# Stepwise mutation of an antibody Fv against a small auxin up regulated protein

The target was a small auxin up regulated protein from Mesangiospermae, possibly one domain of it.

Target sequence: MPVPDVQKGYLAVYVGKETDMKRFVIPVSYLNQSIFQELLRQAEEEYGFDHPMGGLSIPCSKDSFINLIARLNSL

Starting antibody, heavy chain (HC) and light chain (LC), each numbered sequentially: VH: EVQLVQSGAEVKKPGESLKISCKGSGYSFTSYFIGWVRQMPGEGLEWLGIIDPEYSQKKYSPSFQGQVTISVDKSINTAYLHWSSLKASDTAMYFCARVLYDFDDDGYLVRTFDPWGQGTLVTVSS VL: EIQMTQSPSTLSASVGDRVTITCRASQSIVNALAWYQQKPGKAPKLLIYKGSTLQSGVPSRFSASGSGTEFTLTISGLQPDDFATYYCQQGFSALLAFGQGTKVEIK

Co-folded model of the target and the binder:
Amino acid sequence: MPVPDVQKGYLAVYVGKETDMKRFVIPVSYLNQSIFQELLRQAEEEYGFDHPMGGLSIPCSKDSFINLIARLNSL
Amino acid sequence: EVQLVQSGAEVKKPGESLKISCKGSGYSFTSYFIGWVRQMPGEGLEWLGIIDPEYSQKKYSPSFQGQVTISVDKSINTAYLHWSSLKASDTAMYFCARVLYDFDDDGYLVRTFDPWGQGTLVTVSS
Amino acid sequence: EIQMTQSPSTLSASVGDRVTITCRASQSIVNALAWYQQKPGKAPKLLIYKGSTLQSGVPSRFSASGSGTEFTLTISGLQPDDFATYYCQQGFSALLAFGQGTKVEIK
């Protein structure tokens, strides 16, 4: 099945570990939020810096990502 | 059982202040946003705003920005809707509701209201 | 802001009828649509979320479909308990919005 098109102003990110990734679709504006940037920094520190996410993949726990997105909802 | 219990009906005069409350129980209060919804007599539902109880961050409907204040006291699991100076046009039923986050099959965030408080009738007349 | 438009505003129906209520969004909300039932003097009750998922405890005569900008709520075999006002709500944007409501009245 082809991957569904992403709405204008949104982007797909893949969150999780090598074999267990889940797709999330978030507003592009979230990339500029300091809370989101801190998530990316913490993921690099915990999982390594040599090959941070190829494309839009984030090697962090799904629960951490969902918690961050819930907080960004108020912005 | 997850519940939102609102303060009782209010009868006020124009110019008076008012703070109505919405107390959550049966769940982790700070884990979910609280939304406020207005229903004017004989009319439909209007979203007023939402608040994050953990950090007190809020977003208002543009139509209501500056007309009411949403706040929270997380130590007692209670959200508030506050008017500094009531107008007759504020006469309405006011509901609070818990905002549930979910993700659809494509990964988009979806926001719904469940459960709702029982409502607080506010009557403002001279 | 995303505007939600329901139709019809009022409909008259009899017990046993199949009724359909339509909700249209001013832009795509993908599947982020909920349906609520409200009876006079009561709080709204969640019926359907994520476009078509039935909330626990809601009778199977309620169903919903649609995605993008066009959504429908269907009651197959209307019961006396179903005479109420129905609202759609988009949850796609943080600026939430309701449709204006559809009152289902006894004929």
């Amino acid at each position: 099945m082809p991957v569904p098109d992403v709405q204008k102003g949104y982007l797909a990110v893949y969150v999780g570990k090598e074999t267990d990734m889940k797709r999330f679709v978030i507003p592009v504006s979230y990339l500029n939020q300091s809370i989101f940037q801190e998530l990316l920094r913490q993921a690099e520190e915990e999982y390594g810096f040599d090959h941070p996410m190829g494309g839009l993949s984030i090697p962090c726990s799904k629960d951490s990502f969902i918690n961050l997105i819930a907080r960004l909802n108020s912005l | 059982e997850v519940q939102l219990v609102q303060s009782g009906a209010e009868v006020k005069k124009p110019g008076e202040s008012l703070k109505i409350s919405c107390k959550g129980s049966g769940y982790s209060f700070t884990s979910y946003f609280i939304g406020w919804v207005r229903q004017m007599p004989g009319e439909g539902l209007e979203w007023l705003g939402i608040i994050d109880p953990e950090y007190s961050q809020k977003k208002y409907s543009p139509s209501f920005q500056g007309q009411v204040t949403i706040s929270v006291d997380k130590s007692i699991n209670t959200a508030y809707l506050h008017w500094s100076s009531l107008k007759a046009s504020d006469t309405a039923m006011y509901f609070c509701a818990r905002v549930l986050y979910d993700f659809d099959d494509d990964g988009y965030l979806v926001r719904t209201f469940d459960p709702w408080g029982q409502g607080t009738l506010v009557t403002v007349s001279s | 802001e995303i505007q939600m438009t329901q139709s019809p505003s009022t409909l008259s129906a009899s017990v046993g009828d199949r009724v359909t209520i339509t909700c249209r969004a001013s832009q795509s909300i993908v599947n982020a649509l909920a349906w609520y039932q409200q009876k006079p003097g009561k709080a709204p009750k969640l019926l359907i979320y994520k476009g078509s998922t039935l909330q626990s405890g809601v009778p199977s005569r309620f169903s919903a479909s649609g995605s993008g900008t066009e959504f429908t709520l269907t009651i197959s075999g209307l019961q006396p308990d179903d005479f109420a006002t129905y609202y759609c709500q988009q949850g796609f944007s943080a600026l939430l919005a309701f449709g204006q409501g559809t009152k289902v009245e006894i004929k």

No laboratory measurement stands behind the structures or the binding outcomes below; both are computed predictions.

## 1. HC F33->W/K58->T/L109->F with LC F92->L

This design combined HC F33->W/K58->T/L109->F with LC F92->L, and it scored above the starting antibody, becoming the incumbent. In CDR-H1, W33 kept the packing of F33 on target A70 and N73 but lost S74. In CDR-H3, F109 still covered target I69, as L109 had, and added N73, while HC Y101 lost its hydrogen bond to N73. T58 (CDR-H2) stayed marginal, and LC L92 (CDR-L3) still packed on target Y10. The larger hydrophobic surface of F109 may have helped, but the four mutations were not separated.

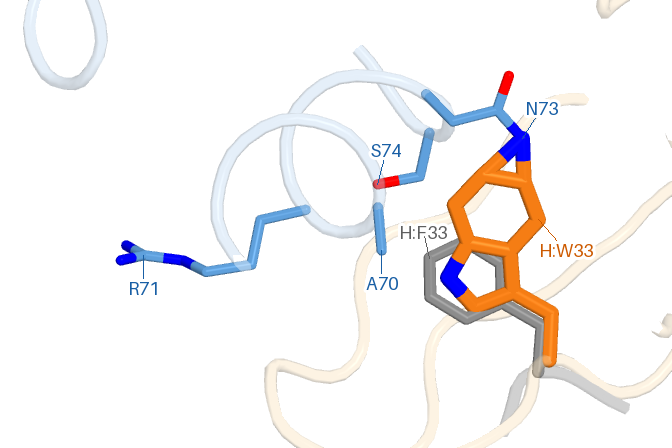
Close-up of HC F33->W near target A70, R71, N73 and S74, with the old side chain in gray, the new one in orange and target residues in blue. Dashes in these pictures mark polar contacts in a single prediction; the text goes by what most predictions agree on, which may be fewer bonds.

## 2. HC Y55->I/Y108->F

The mutations HC Y55->I/Y108->F left predicted binding far below that of the incumbent, which was retained. In the incumbent, Y55 (CDR-H2) packed on target R71. Y108 (CDR-H3) packed on target Q7, Y10 and V25, and its side chain hydrogen-bonded to the backbone of Q7. The variant could not be placed reliably on the target, so its new contacts are unknown. Phenylalanine has no hydroxyl with which to keep the Q7 hydrogen bond, which may have contributed, though Y55->I was changed at the same time.

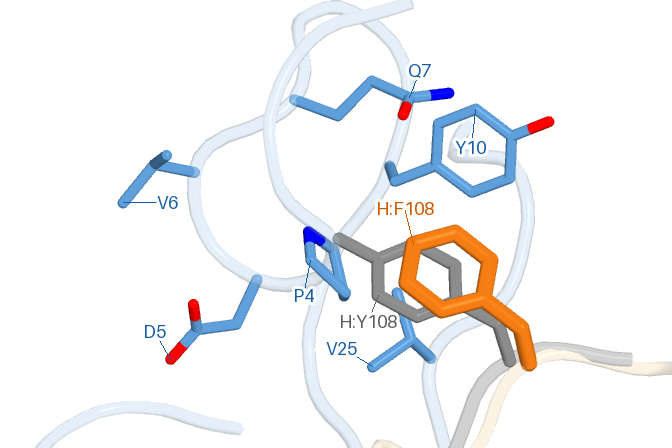
Close-up of HC Y108->F with target P4, D5, V6, Q7, Y10 and V25.

## 3. HC T58->Y/K59->D

With HC T58->Y/K59->D, both in CDR-H2, predicted binding was essentially unchanged, and the incumbent stayed in place. K59 had used its side chain to hydrogen-bond to the backbone of target L75; D59 made only marginal contact with N73, S74 and L75. Y58 found no lasting partner. Elsewhere, the backbone of LC S28 gained a hydrogen bond to target Q7, and LC A94 packed on S74. These gains may have offset the lost lysine contact.

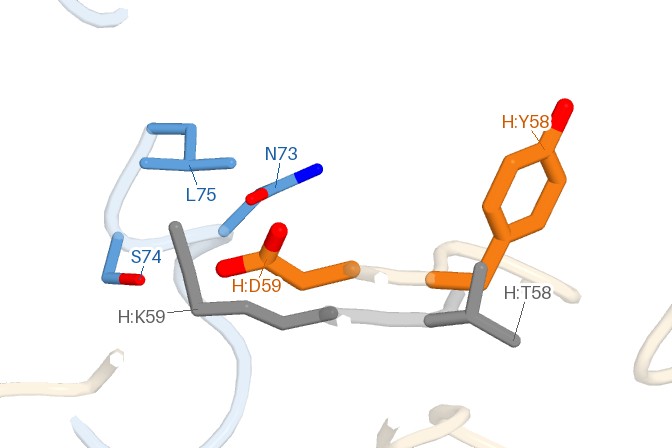
Close-up of HC K59->D and T58->Y with target N73, S74 and L75.

## 4. HC D52->E/F103->A/G107->N/F109->W

The design carrying HC D52->E/F103->A/G107->N/F109->W scored far below the incumbent and was not carried forward. Before mutation, F103 packed on target F24, I66 and I69, and F109 on I69 and N73. G107 paired backbone to backbone with V25; these three residues lie in CDR-H3. D52, in CDR-H2, only grazed R71 and S74. No dependable pose emerged for the variant. Alanine at 103 offers much less hydrophobic surface than phenylalanine, a plausible but unisolated cause.

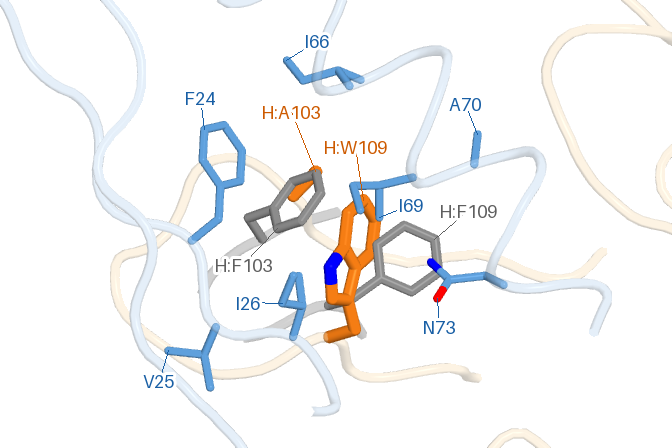
Close-up of HC F109->W and F103->A with target F24, V25, I26, I66, I69, A70 and N73.

## 5. HC Y108->S/R111->F

For HC Y108->S/R111->F, predicted binding was greatly reduced, and the incumbent remained. Both residues sit in CDR-H3. Y108 had packed on target Q7, Y10 and V25 while hydrogen-bonding to the Q7 backbone; R111 had both hydrogen-bonded to and packed on N73. The variant's position on the target was too uncertain to read contacts from. Serine is polar but lacks the aromatic ring of tyrosine, and phenylalanine cannot form a side-chain hydrogen bond to N73, so either change may have contributed.

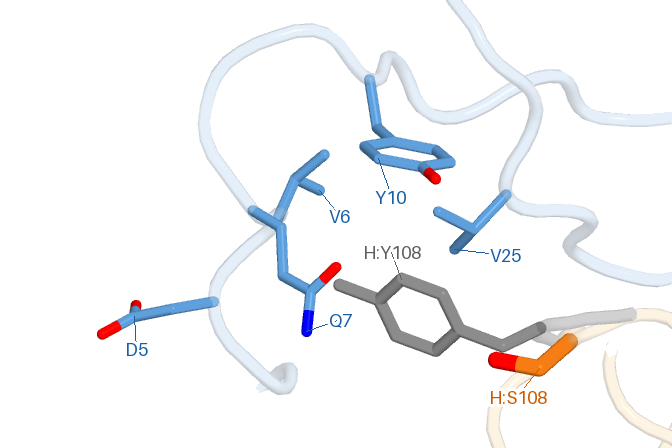
Close-up of HC Y108->S with target D5, V6, Q7, Y10 and V25.

## 6. HC R111->Q

The single mutation HC R111->Q improved predicted binding, and the design replaced the incumbent. Q111, in CDR-H3, kept the hydrogen bond to target N73 but not the packing that R111 had made on the same residue. LC L92 also lost its packing on target Y10. An uncharged polar side chain therefore appears sufficient at this position. The contacts do not show why it scored above arginine.

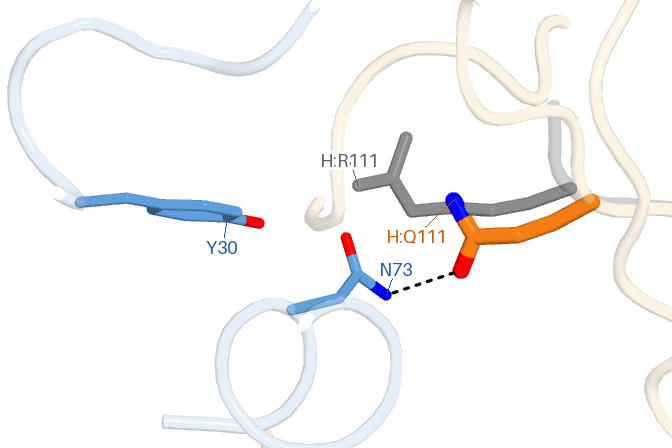
Close-up of HC R111->Q with target Y30 and N73.

## 7. LC S28->K/L92->A

Mutating LC S28->K/L92->A gave a design that scored below the incumbent, which was kept. S28 (CDR-L1) had hydrogen-bonded to target Q7, whereas K28 touched that residue only marginally. L92 (CDR-L3) had already been making weak contact with Y10; A92 made weak contact with N73 instead. HC W33 shifted onto target R71 and left A70 and N73. Loss of the small polar serine's hydrogen bond may have mattered, but the two mutations were made together.

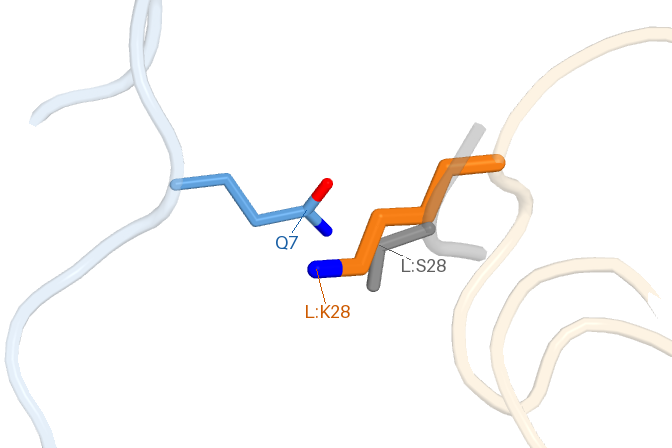
Close-up of LC S28->K with target Q7.

## 8. HC D52->N/Q111->P

The pair HC D52->N/Q111->P scored far below the incumbent, so the latter stood. N52 (CDR-H2) brushed target A70, R71 and S74, where D52 had touched only S74. P111 (CDR-H3) lost the hydrogen bond to N73, consistent with a proline side chain that has no hydrogen-bonding group. HC F109 no longer packed on I69 or A70, and LC S28 lost its hydrogen bond to Q7. New hydrogen bonds from HC W33 to the A70 backbone and from HC Q57 to S74 did not compensate.

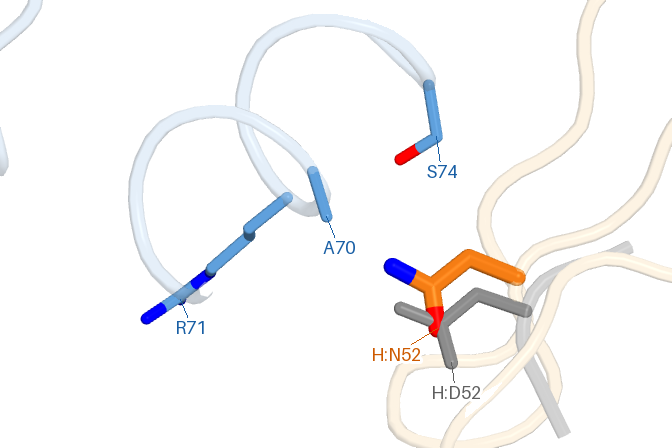
Close-up of HC D52->N with target A70, R71 and S74.

## 9. HC Y101->D with LC L92->F

Combining HC Y101->D with LC L92->F raised predicted binding above the incumbent's, and this design took its place. Y101 (CDR-H3) had packed on target A70; D101 made only slight contact with I66 and A70. F92 (CDR-L3) packed on target Y10, which L92 had barely reached. HC W33 exchanged N73 for R71, and the HC Q57 side chain gained a hydrogen bond to the R71 backbone. Restoring an aromatic ring beside Y10 may have helped, although the contribution of Y101->D was not isolated.

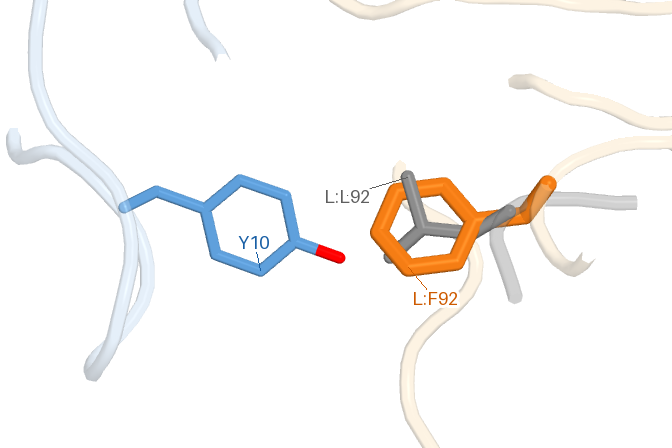
Close-up of LC L92->F with target Y10.

## 10. HC D101->F/F109->L/Q111->R/F113->L

The CDR-H3 mutations HC D101->F/F109->L/Q111->R/F113->L caused a large drop in predicted binding, and the incumbent was retained. F101 packed on target A70 and N73, and R111 kept the hydrogen bond to N73. L109, however, only grazed V25, I69 and N73, where F109 had packed on I69, A70 and N73. Position 113 had no lasting target contact before or after. HC F103 lost I69, and HC Q57 lost its hydrogen bond to the R71 backbone. HC W33 regained N73, and the LC S28 backbone hydrogen-bonded to Q7. The smaller leucine at 109 may have weakened the hydrophobic contact.

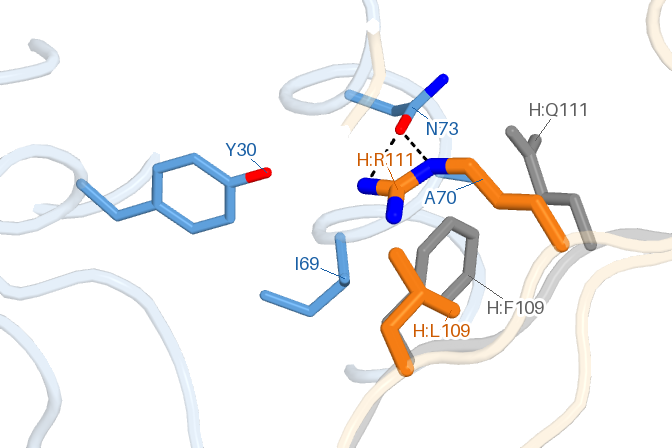
Close-up of HC F109->L and Q111->R with target Y30, I69, A70 and N73.

## 11. HC Q57->R/Y108->N

HC Q57->R/Y108->N reduced predicted binding sharply relative to the incumbent, which did not change. Q57 (CDR-H2) had hydrogen-bonded through its side chain to the backbone of target R71. Y108 (CDR-H3) had hydrogen-bonded to the Q7 backbone and packed on Q7, Y10 and V25. The model did not settle on a trustworthy pose for the variant. Asparagine is polar but smaller than tyrosine and not aromatic, so it may have filled the site poorly; the effect of Q57->R remained unseparated.

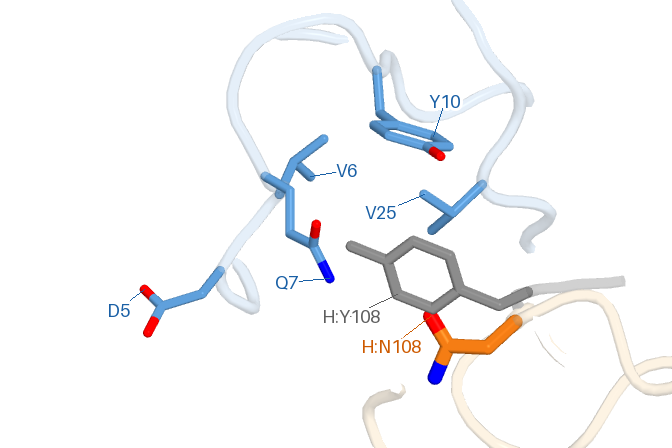
Close-up of HC Y108->N with target D5, V6, Q7, Y10 and V25.

## 12. HC D104->I with LC N31->S

The design with HC D104->I and LC N31->S scored above the incumbent and superseded it. Neither position, in CDR-H3 and CDR-L1 respectively, had a lasting target contact before or after mutation. The one recorded change was a loss: LC V30 no longer packed on target Q7. The contacts therefore do not explain the improvement, nor do they show which mutation was responsible.

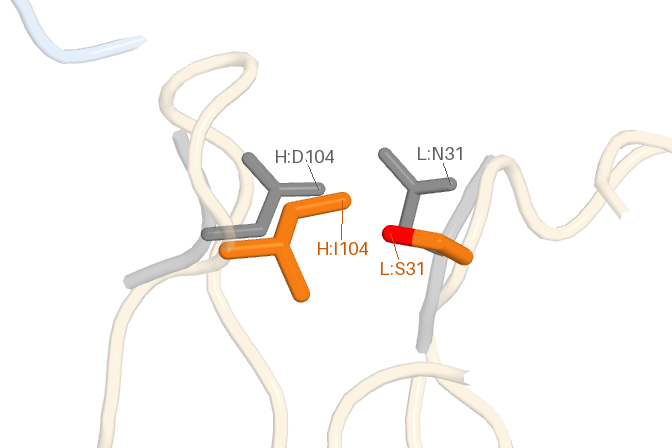
Close-up of HC D104->I and LC N31->S, with no target residue close enough to be drawn.

## 13. HC Y55->L

On its own, HC Y55->L left predicted binding about the same, and the incumbent was kept. L55 (CDR-H2) still packed on target R71, as Y55 had. The backbone hydrogen bond from HC D106 to R23 disappeared, without a clear change in outcome. Position 55 thus appears to tolerate a nonpolar, non-aromatic side chain as long as it covers R71.

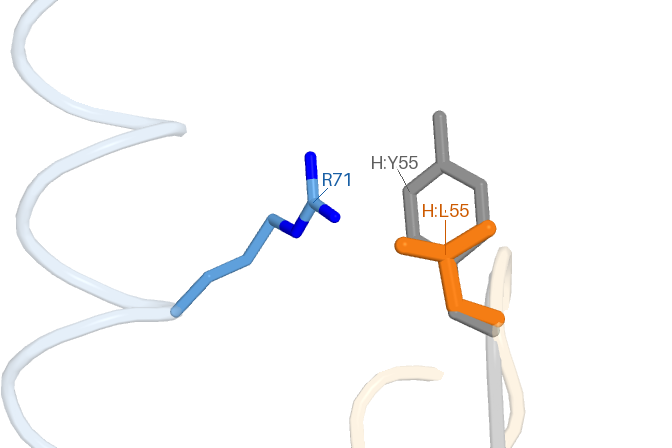
Close-up of HC Y55->L with target R71.

## 14. HC W33->H/F109->L with LC F92->W/A94->S

Together, HC W33->H/F109->L and LC F92->W/A94->S put the design far below the incumbent, which remained the reference. H33 (CDR-H1) kept packing on target S74 and added a hydrogen bond to it. L109 (CDR-H3) held I69 and N73 but lost A70. In CDR-L3, W92 packed on Q7 and Y10 and hydrogen-bonded to Y10, while S94 still packed on N73. HC Q57 also packed on L75. The smaller side chain at HC 109 may have cost some hydrophobic contact, but the contacts do not account for so large a fall.

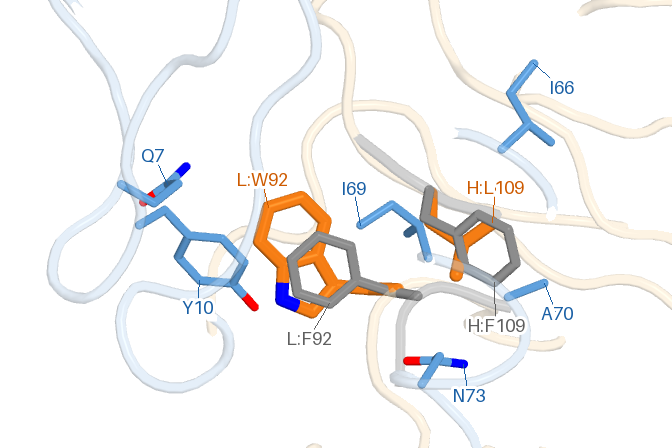
Close-up of HC F109->L and LC F92->W with target Q7, Y10, I66, I69, A70 and N73.

## 15. HC D106->Y/Y108->K

Predicted binding fell far below the incumbent's with HC D106->Y/Y108->K, and neither mutation was retained. In CDR-H3, the D106 backbone had hydrogen-bonded to target R23. Y108 had packed on Y10 and V25 and hydrogen-bonded to the Q7 backbone. The variant's binding pose was unresolved. Lysine is flexible and charged and lacks an aromatic ring, so it may be a poor substitute at 108, though D106->Y could also have contributed.

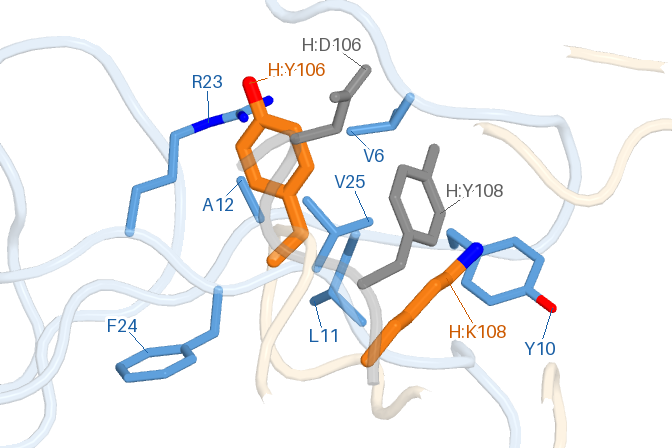
Close-up of HC Y108->K and D106->Y, laid onto the earlier design's pose, with target V6, Y10, L11, A12, R23, F24 and V25.

## 16. HC D52->Y/F103->Y/Y108->S with LC F92->Y

The combination HC D52->Y/F103->Y/Y108->S with LC F92->Y scored far below the incumbent, which was carried on. D52 (CDR-H2) had only grazed target R71. F103 (CDR-H3) had packed on F24, I66 and I69, and LC F92 (CDR-L3) on Y10. Y108 had joined Y10 and V25 to the Q7 backbone contact. The variant lacked a pose firm enough for comparison. Loss of the aromatic ring at 108 may again have contributed, but four mutations were entangled.

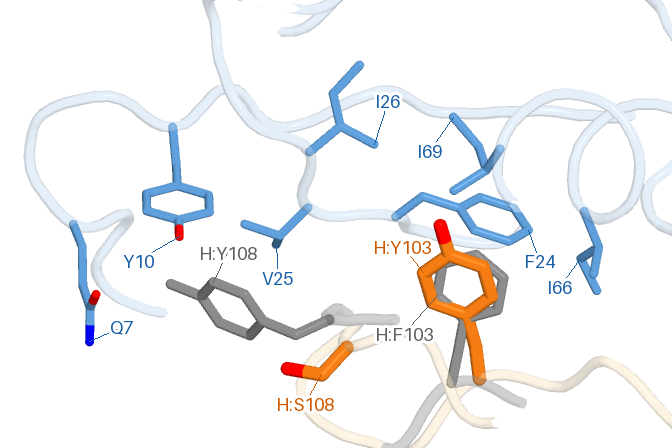
Close-up of HC F103->Y and Y108->S with target Q7, Y10, F24, V25, I26, I66 and I69.

## 17. HC Y108->N

Tested alone, HC Y108->N produced a large loss of predicted binding, and the incumbent stood. N108 (CDR-H3) still packed on target V25, but the packing on Y10 and the hydrogen bond to the Q7 backbone were gone. LC S28 also lost its hydrogen bond to Q7. With no other mutation present, the fall could be assigned to this substitution. The likely reason is that asparagine lacks the size and aromatic surface of tyrosine.

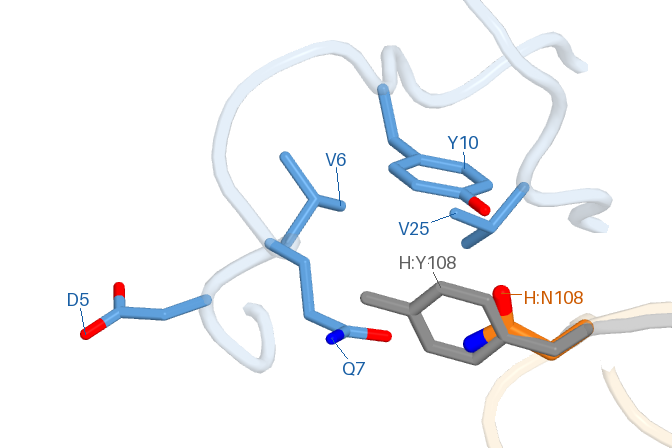
Close-up of HC Y108->N with target D5, V6, Q7, Y10 and V25.

## 18. HC F103->L/D106->T/F109->L with LC A94->M

HC F103->L/D106->T/F109->L with LC A94->M scored far below the incumbent and was set aside. In CDR-H3, F103 had packed on target F24, I66 and I69, and F109 on I69, A70 and N73; the D106 backbone had hydrogen-bonded to R23. LC A94 (CDR-L3) had packed on N73. No reliable arrangement was predicted for the variant. Replacing two aromatic rings with leucine may have weakened the hydrophobic contact, but the effects were not separated.

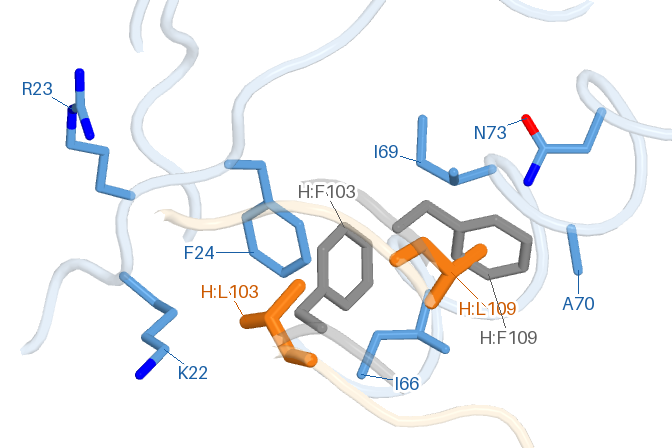
Close-up of HC F109->L and F103->L with target K22, R23, F24, I66, I69, A70 and N73.

## The overall best design

The best design was the one formed in section 12, with HC D104->I and LC N31->S added to the earlier accepted mutations. It scored far above the starting antibody, and its predicted interface carried moderate confidence.

Final antibody sequence, HC and LC: VH: EVQLVQSGAEVKKPGESLKISCKGSGYSFTSYWIGWVRQMPGEGLEWLGIIDPEYSQTKYSPSFQGQVTISVDKSINTAYLHWSSLKASDTAMYFCARVLDDFIDDGYFVQTFDPWGQGTLVTVSS VL: EIQMTQSPSTLSASVGDRVTITCRASQSIVSALAWYQQKPGKAPKLLIYKGSTLQSGVPSRFSASGSGTEFTLTISGLQPDDFATYYCQQGFSALLAFGQGTKVEIK

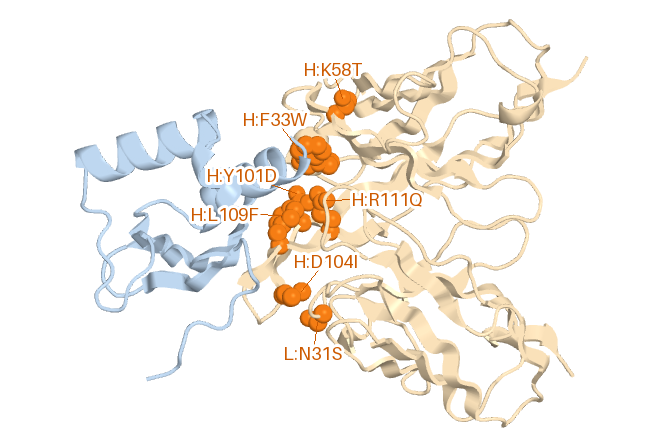
The whole final complex, with the target in pale blue, the binder in pale orange and the side chains that differ from the start as orange spheres.

## What this target wants from a binder

The predictions favored a CDR-H3 centered on HC Y108. Its aromatic ring and hydroxyl suited a site formed by target Q7, Y10 and V25. Every replacement tried there (F, S, N or K) accompanied a large loss, and N was damaging by itself. Tyrosine should be kept.

Hydrophobic, aromatic side chains were also favored at HC F103, facing F24, I66 and I69, and at HC F109, facing I69, A70 and N73. Alternatives at both positions fared badly, but always within combinations, so this advice is less certain. At HC 111, an uncharged polar side chain that can hydrogen-bond to N73 was preferred: Q alone improved on R, whereas P lost the bond in a poor pair.

On the light chain, F92 suited target Y10, and a small polar S28 suited Q7, though neither was tested in isolation. HC 55 was more tolerant, since Y and L performed alike over R71. The K59 contact with L75 also seemed dispensable, at least when T58 changed with it.

The HC D106 and G107 backbone contacts with R23 and V25 suggest preserving the loop's shape, although no variant isolated either residue. Finally, the gain from HC D104->I with LC N31->S is a reminder that positions without direct contacts can matter for reasons the contacts do not reveal.